Biochemist: What surface does this minibinder cover on its target, the DhaL domain-containing protein from Subtercola?

The target sequence is MVVDACTSWQSSLSQDAATFPATQAQAAQSAAGAASSDSVWQPLASDMAELVALAGDTSSEGMAKGQELFTDLSTRCGEIGVTVSAG

The 92-residue starting binder is SKKEREIRRKILEKVREFTENPDPSRALRVIDELASLFKELDLDTMLEIFLEAVEILRRAAEEDPEKAEAIEAFAKAFAAYFNMVYNARLAQ

Modelled complex:
Amino acid sequence: MVVDACTSWQSSLSQDAATFPATQAQAAQSAAGAASSDSVWQPLASDMAELVALAGDTSSEGMAKGQELFTDLSTRCGEIGVTVSAG
Amino acid sequence: SKKEREIRRKILEKVREFTENPDPSRALRVIDELASLFKELDLDTMLEIFLEAVEILRRAAEEDPEKAEAIEAFAKAFAAYFNMVYNARLAQ
Repeated sequence: MVVDACTSWQSSLSQDAATFPATQAQAAQSAAGAASSDSVWQPLASDMAELVALAGDTSSEGMAKGQELFTDLSTRCGEIGVTVSAG
Repeated sequence: SKKEREIRRKILEKVREFTENPDPSRALRVIDELASLFKELDLDTMLEIFLEAVEILRRAAEEDPEKAEAIEAFAKAFAAYFNMVYNARLAQ
């Protein structure tokens, strides 16, 4: 479930404007499910949920928070063997 | 560079054009067109142009309350796409 969440999030990074939001929401739901079964995944689930909530934020504070959340997400997925990056 | 200035002009012109006739049914297609233009830019340049575009959108919504809802919805969708691409490139 968590590997699926990370893999889905990675795939969203190459999707178009109409498609990526649903893919990211699905990934966040998968991570939340993993966190319900095992609380070790709560930080990753929080990263995904917060990124989905911040997606359209144009404020400097929101954009900076989004950068922090994505970096943490990428690190955590990388620790379980899934590369989440632009390329 | 001359190429970056031309891409900047195209991006900002497309954003201003949307604010003049903000049609929600066109918003996602316009964002995909903008996305193609941003991909040709380095990170610093794409951020500068994005912030300029956001300011154009903010002013247009403030100036025309009848259009504000459509412009703000576009800005949110545009920002969502931009933040995704920018953060992913920055984390590399």

Structural biologist: It covers a patch of helices and adjoining loops. The binder's second helix meets the target loop around Ala17, its third reaches target Thr58 and Met63, and its fourth lies across target Leu13, Phe20, Ala55, Gln67 and Phe70. All the structures and binding outcomes here are predicted rather than measured.

Biochemist: Call the best design so far the parent. In the first round, is M84L likely to gain or lose affinity?

Structural biologist: It is predicted to lose affinity. Binder Met84, in the fourth helix, rests against target Leu13 and Phe20, whereas the leucine variant has no reliable docked position. Leucine is also hydrophobic, so the site may need methionine's longer, more flexible shape.

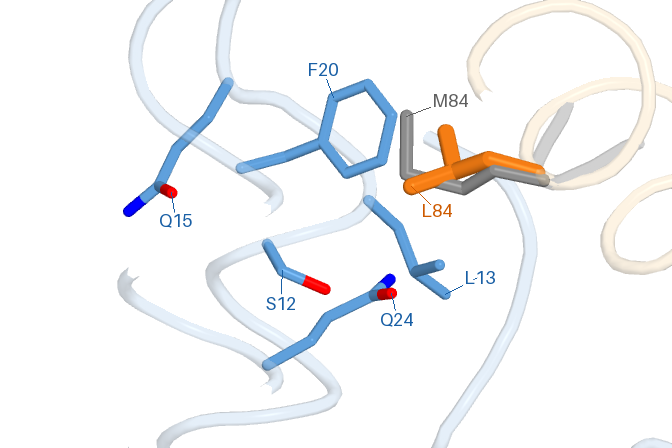
M84L is shown near target Ser12, Leu13, Gln15, Phe20 and Gln24, with the old side chain gray, the new one orange and target residues blue. Dashes in these pictures mark polar contacts in a single prediction; the text goes by what most predictions agree on, which may be fewer bonds.

Biochemist: Does D32Q improve recognition of the target?

Structural biologist: No, predicted recognition worsens. Asp32, in the binder's second helix, hydrogen-bonds to the backbone of target Ala17 but lies near another negative charge, target Asp16. Glutamine removes that repulsion, keeps the bond and touches Asp16. That looks favorable, so the contacts don't explain the loss.

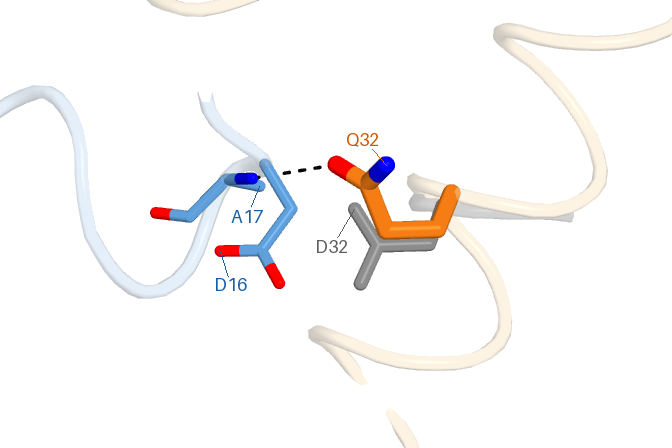
D32Q is shown beside target Asp16 and Ala17.

Biochemist: Would ordering N83W give me a better binder?

Structural biologist: No, I would expect a far worse one. From the fourth helix, binder Asn83 hydrogen-bonds to the backbone of target Ala55 and Asp57. With tryptophan, no convincing complex emerges. Its bulky ring probably cannot fit there and reproduce the small amide's bonds.

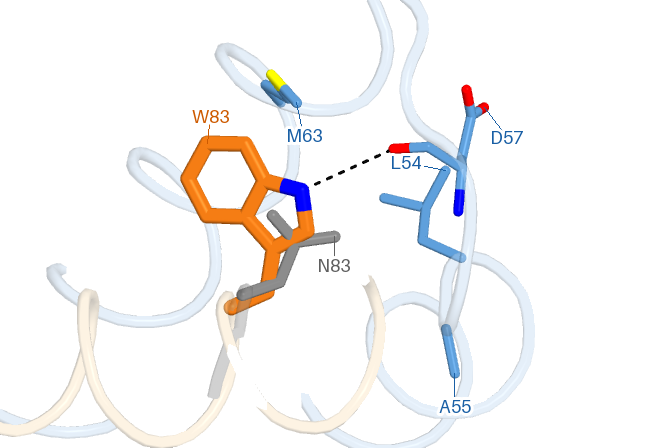
N83W is shown with target Leu54, Ala55, Asp57 and Met63.

Biochemist: How does L90I stack up against the parent?

Structural biologist: Roughly level in predicted binding, so the parent stays. Leu90, late in the binder's fourth helix, leans on target Gln67, while isoleucine only grazes it. Binder Gln92 also loses its contact with target Ala86. Neither contact seems to contribute much.

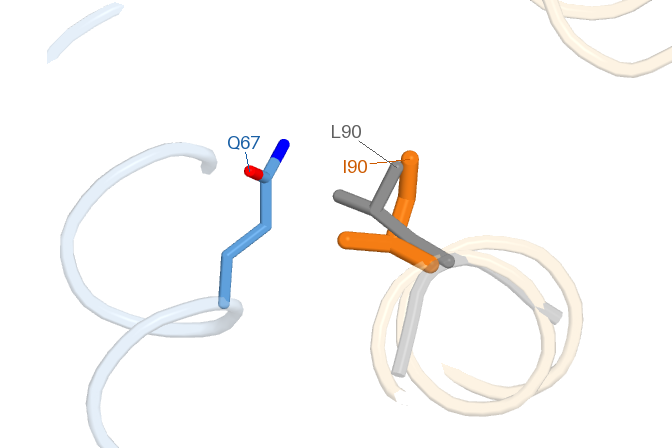
L90I is shown next to target Gln67.

Biochemist: Should I expect N87S to raise or lower affinity?

Structural biologist: Expect a large drop. Binder Asn87, in the fourth helix, fits against target Gln67 and Phe70, and with serine the binder's placement becomes uncertain. Serine is still polar, but may be too short to fill that space.

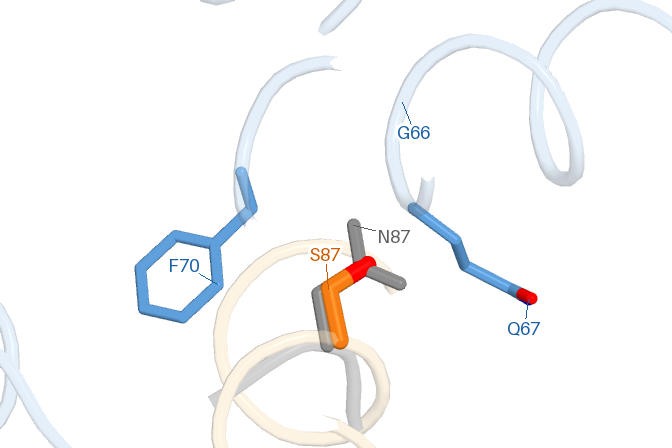
N87S is shown with target Gly66, Gln67 and Phe70.

Biochemist: Does I31P help the binder recognize the target?

Structural biologist: No, modelled recognition is far worse. Binder Ile31 contacts target Ala17, and the proline variant has no dependable binding arrangement. Proline lacks the backbone hydrogen needed for helical bonding, so it could distort the second helix as well as remove that contact.

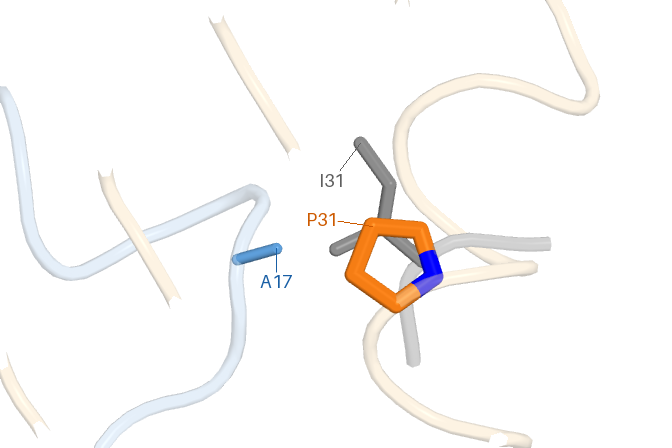
I31P is shown beside target Ala17.

Biochemist: Would A80G be a better binder to order?

Structural biologist: No, it is predicted to be much worse. Ala80, in the binder's fourth helix, nestles against target Ala55, and their backbones share a hydrogen bond. With glycine, the binder cannot be placed with confidence. Removing the methyl group plausibly costs both packing and helix stability.

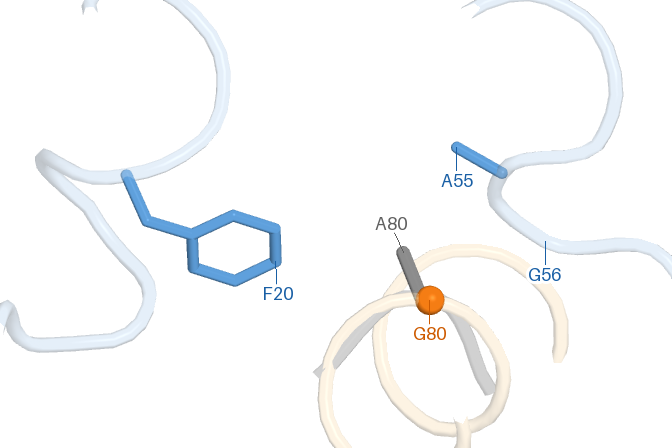
A80G is shown with target Phe20, Ala55 and Gly56.

Biochemist: Where does M84E stand relative to the parent?

Structural biologist: Far behind in computed binding. Methionine's contacts with target Leu13 and Phe20 give way to an uncertain complex. Burying a charge against those nonpolar residues would be costly, which may be why glutamate fares so badly.

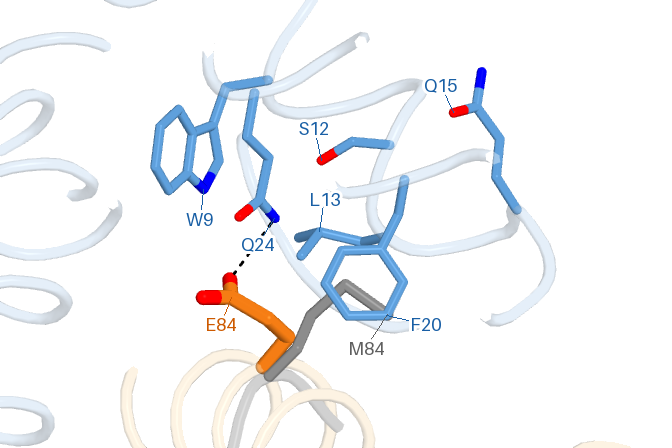
M84E is shown among target Trp9, Ser12, Leu13, Gln15, Phe20 and Gln24.

Biochemist: Is affinity likely to rise or fall with A80V?

Structural biologist: It is predicted to fall sharply. Alanine sits close against target Ala55, but valine yields no trustworthy fit, perhaps because its branched side chain crowds that approach. Taken with glycine, this suggests the position needs a methyl group and has little room for more.

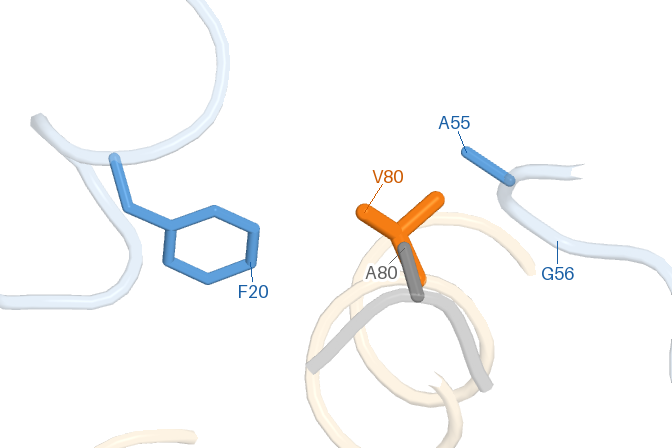
A80V is shown with target Phe20, Ala55 and Gly56.

Biochemist: Does N87T give better recognition?

Structural biologist: No, predicted recognition worsens greatly. Asparagine lies against target Gln67 and Phe70, while threonine, like serine, leaves the docking unresolved. Neither short hydroxyl side chain substitutes, so the amide's reach and shape probably matter.

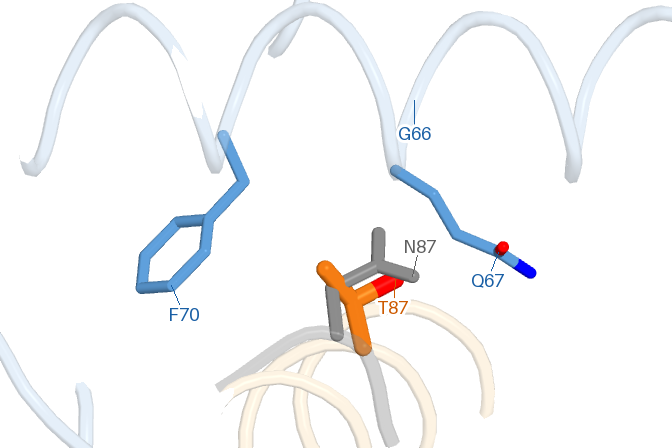
N87T is shown with target Gly66, Gln67 and Phe70.

Biochemist: If I order Y81H, do I get a better binder?

Structural biologist: Yes, a better one by prediction, and it becomes the parent. Tyr81, in the binder's fourth helix, contacts target Phe20. Histidine keeps that contact and adds target Ala17. The smaller ring may settle more comfortably where the target's loop meets its helix.

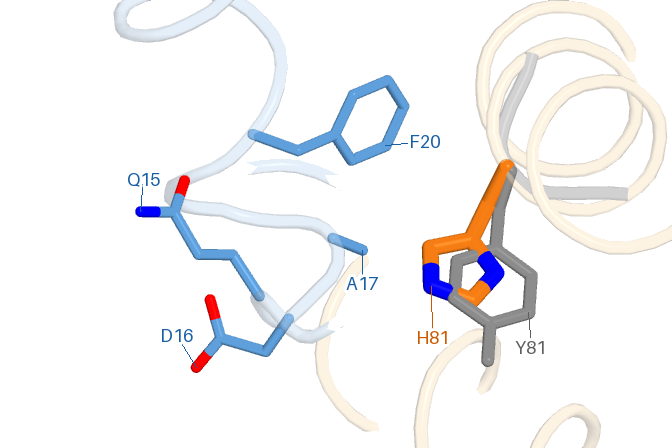
Y81H is shown near target Gln15, Asp16, Ala17 and Phe20.

Biochemist: How does adding L34I compare with that new parent?

Structural biologist: Modelled binding is about level, so the replacement is not kept. Neither leucine nor isoleucine makes steady target contact from this spot in the second helix. Relative to the parent, binder Ala80 and Asn83 regain hydrogen bonds to the backbone of target Ala55, both seen in the starting design, but with no evident benefit.

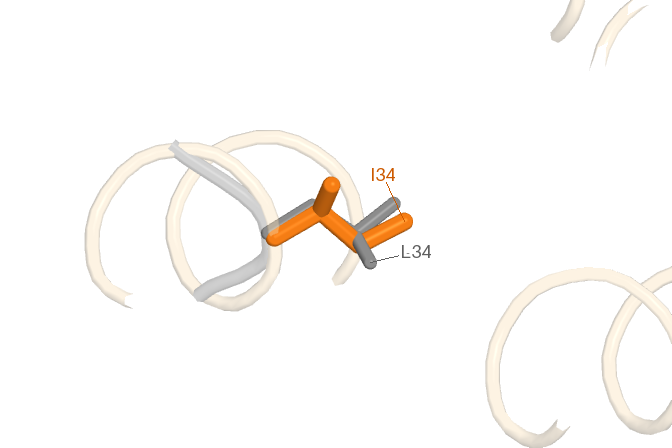
L34I is shown on the binder, with no target residue close enough to draw.

Biochemist: Is F82Y likely to gain or lose affinity?

Structural biologist: It is predicted to gain affinity, and it joins Y81H in the parent. At this fourth-helix position, phenylalanine by now only brushes target Met63, as does tyrosine. Elsewhere, binder Ala88 gains a backbone-to-backbone hydrogen bond with target Ala86, and binder Asn83 loses a contact with Met63. The added hydroxyl has no obvious partner, so the benefit may be indirect.

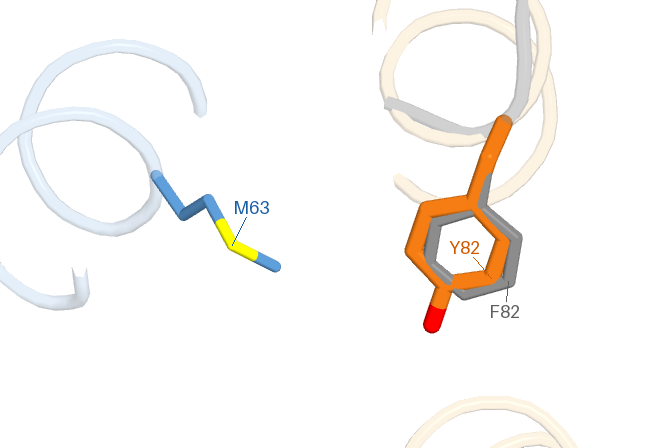
F82Y is shown beside target Met63.

Biochemist: Does L90A improve recognition?

Structural biologist: Yes, computed recognition improves, and this replacement is carried forward too. Leucine's packing against target Gln67 dwindles to a light touch, and the bond between binder Ala88 and target Ala86 disappears. Those losses don't explain the gain. Isoleucine also loosens the Gln67 contact without helping, so alanine's small size or strong helix preference may be responsible.

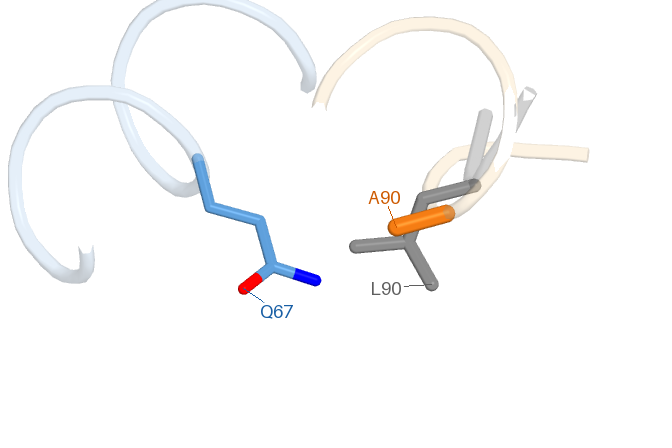
L90A is shown next to target Gln67.

Biochemist: Would ordering Q92D improve on what I have now?

Structural biologist: No, expect an equivalent binder, so glutamine stays. Gln92, at the binder's tail, rests on target Ala86, while aspartate just skims target Ser85, Ala86 and Gly87. Both chains end here, and their likely flexibility may make a shorter, charged side chain easy to accommodate.

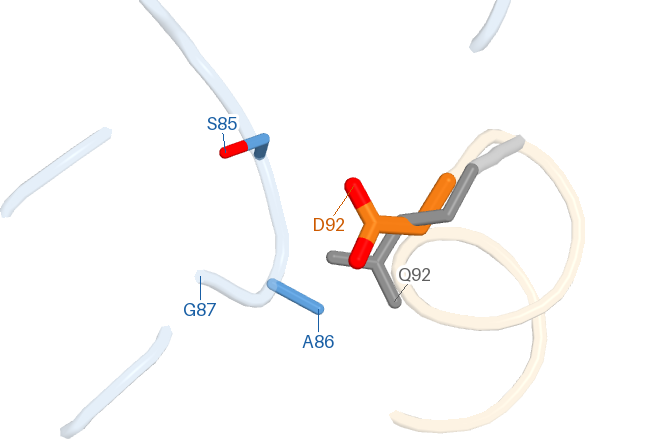
Q92D is shown with target Ser85, Ala86 and Gly87.

Biochemist: How does N83V measure up to the parent?

Structural biologist: Far behind in predicted binding, so it is dropped. Asparagine bonds to the backbone of target Ala55 and Asp57, whereas valine gives no credible complex. Its side chain cannot form hydrogen bonds. Since both compact valine and bulky tryptophan do badly, the amide's bonding probably matters beyond size alone.

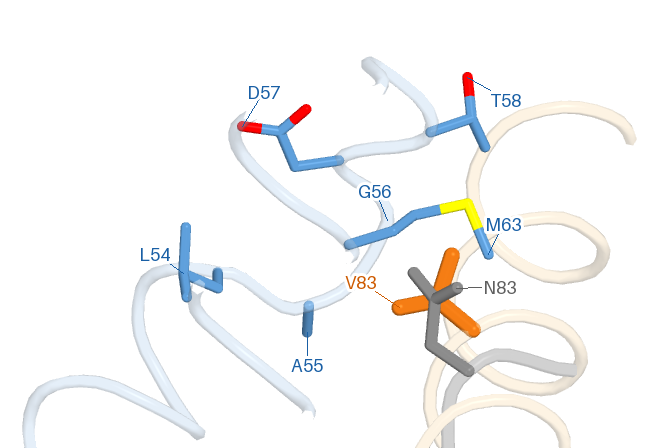
N83V is shown with target Leu54, Ala55, Gly56, Asp57, Thr58 and Met63.

Biochemist: Which design comes out best overall?

Structural biologist: Y81H+F82Y+L90A, which is predicted to bind far better than the starting design and has a confidently modelled interface.

Its sequence is SKKEREIRRKILEKVREFTENPDPSRALRVIDELASLFKELDLDTMLEIFLEAVEILRRAAEEDPEKAEAIEAFAKAFAAHYNMVYNARAAQ

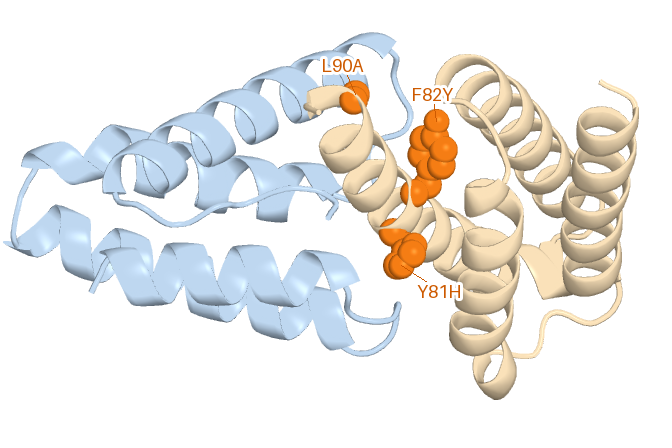
The whole final complex is shown with the target pale blue, the binder pale orange and the side chains of Y81H+F82Y+L90A as orange spheres.

Biochemist: So what does this target want from a binder?

Structural biologist: The predictions favor an interface carried by the binder's fourth helix. They call for small Ala80 against target Ala55, the Asn83 amide bonding to the target backbone at Ala55 and Asp57, flexible, nonpolar Met84 against target Leu13 and Phe20, and Asn87 against target Gln67 and Phe70. In the second helix, they favor keeping binder Ile31 and Asp32 beside target Ala17.

Around that core, they prefer histidine at binder position 81, tyrosine at 82 and alanine at 90, while the replacements tried at 34 and 92 make little difference. They argue against shrinking or enlarging Ala80, giving up either amide at 83 or 87, putting branching or charge at 84, and introducing proline at 31 or glutamine at 32.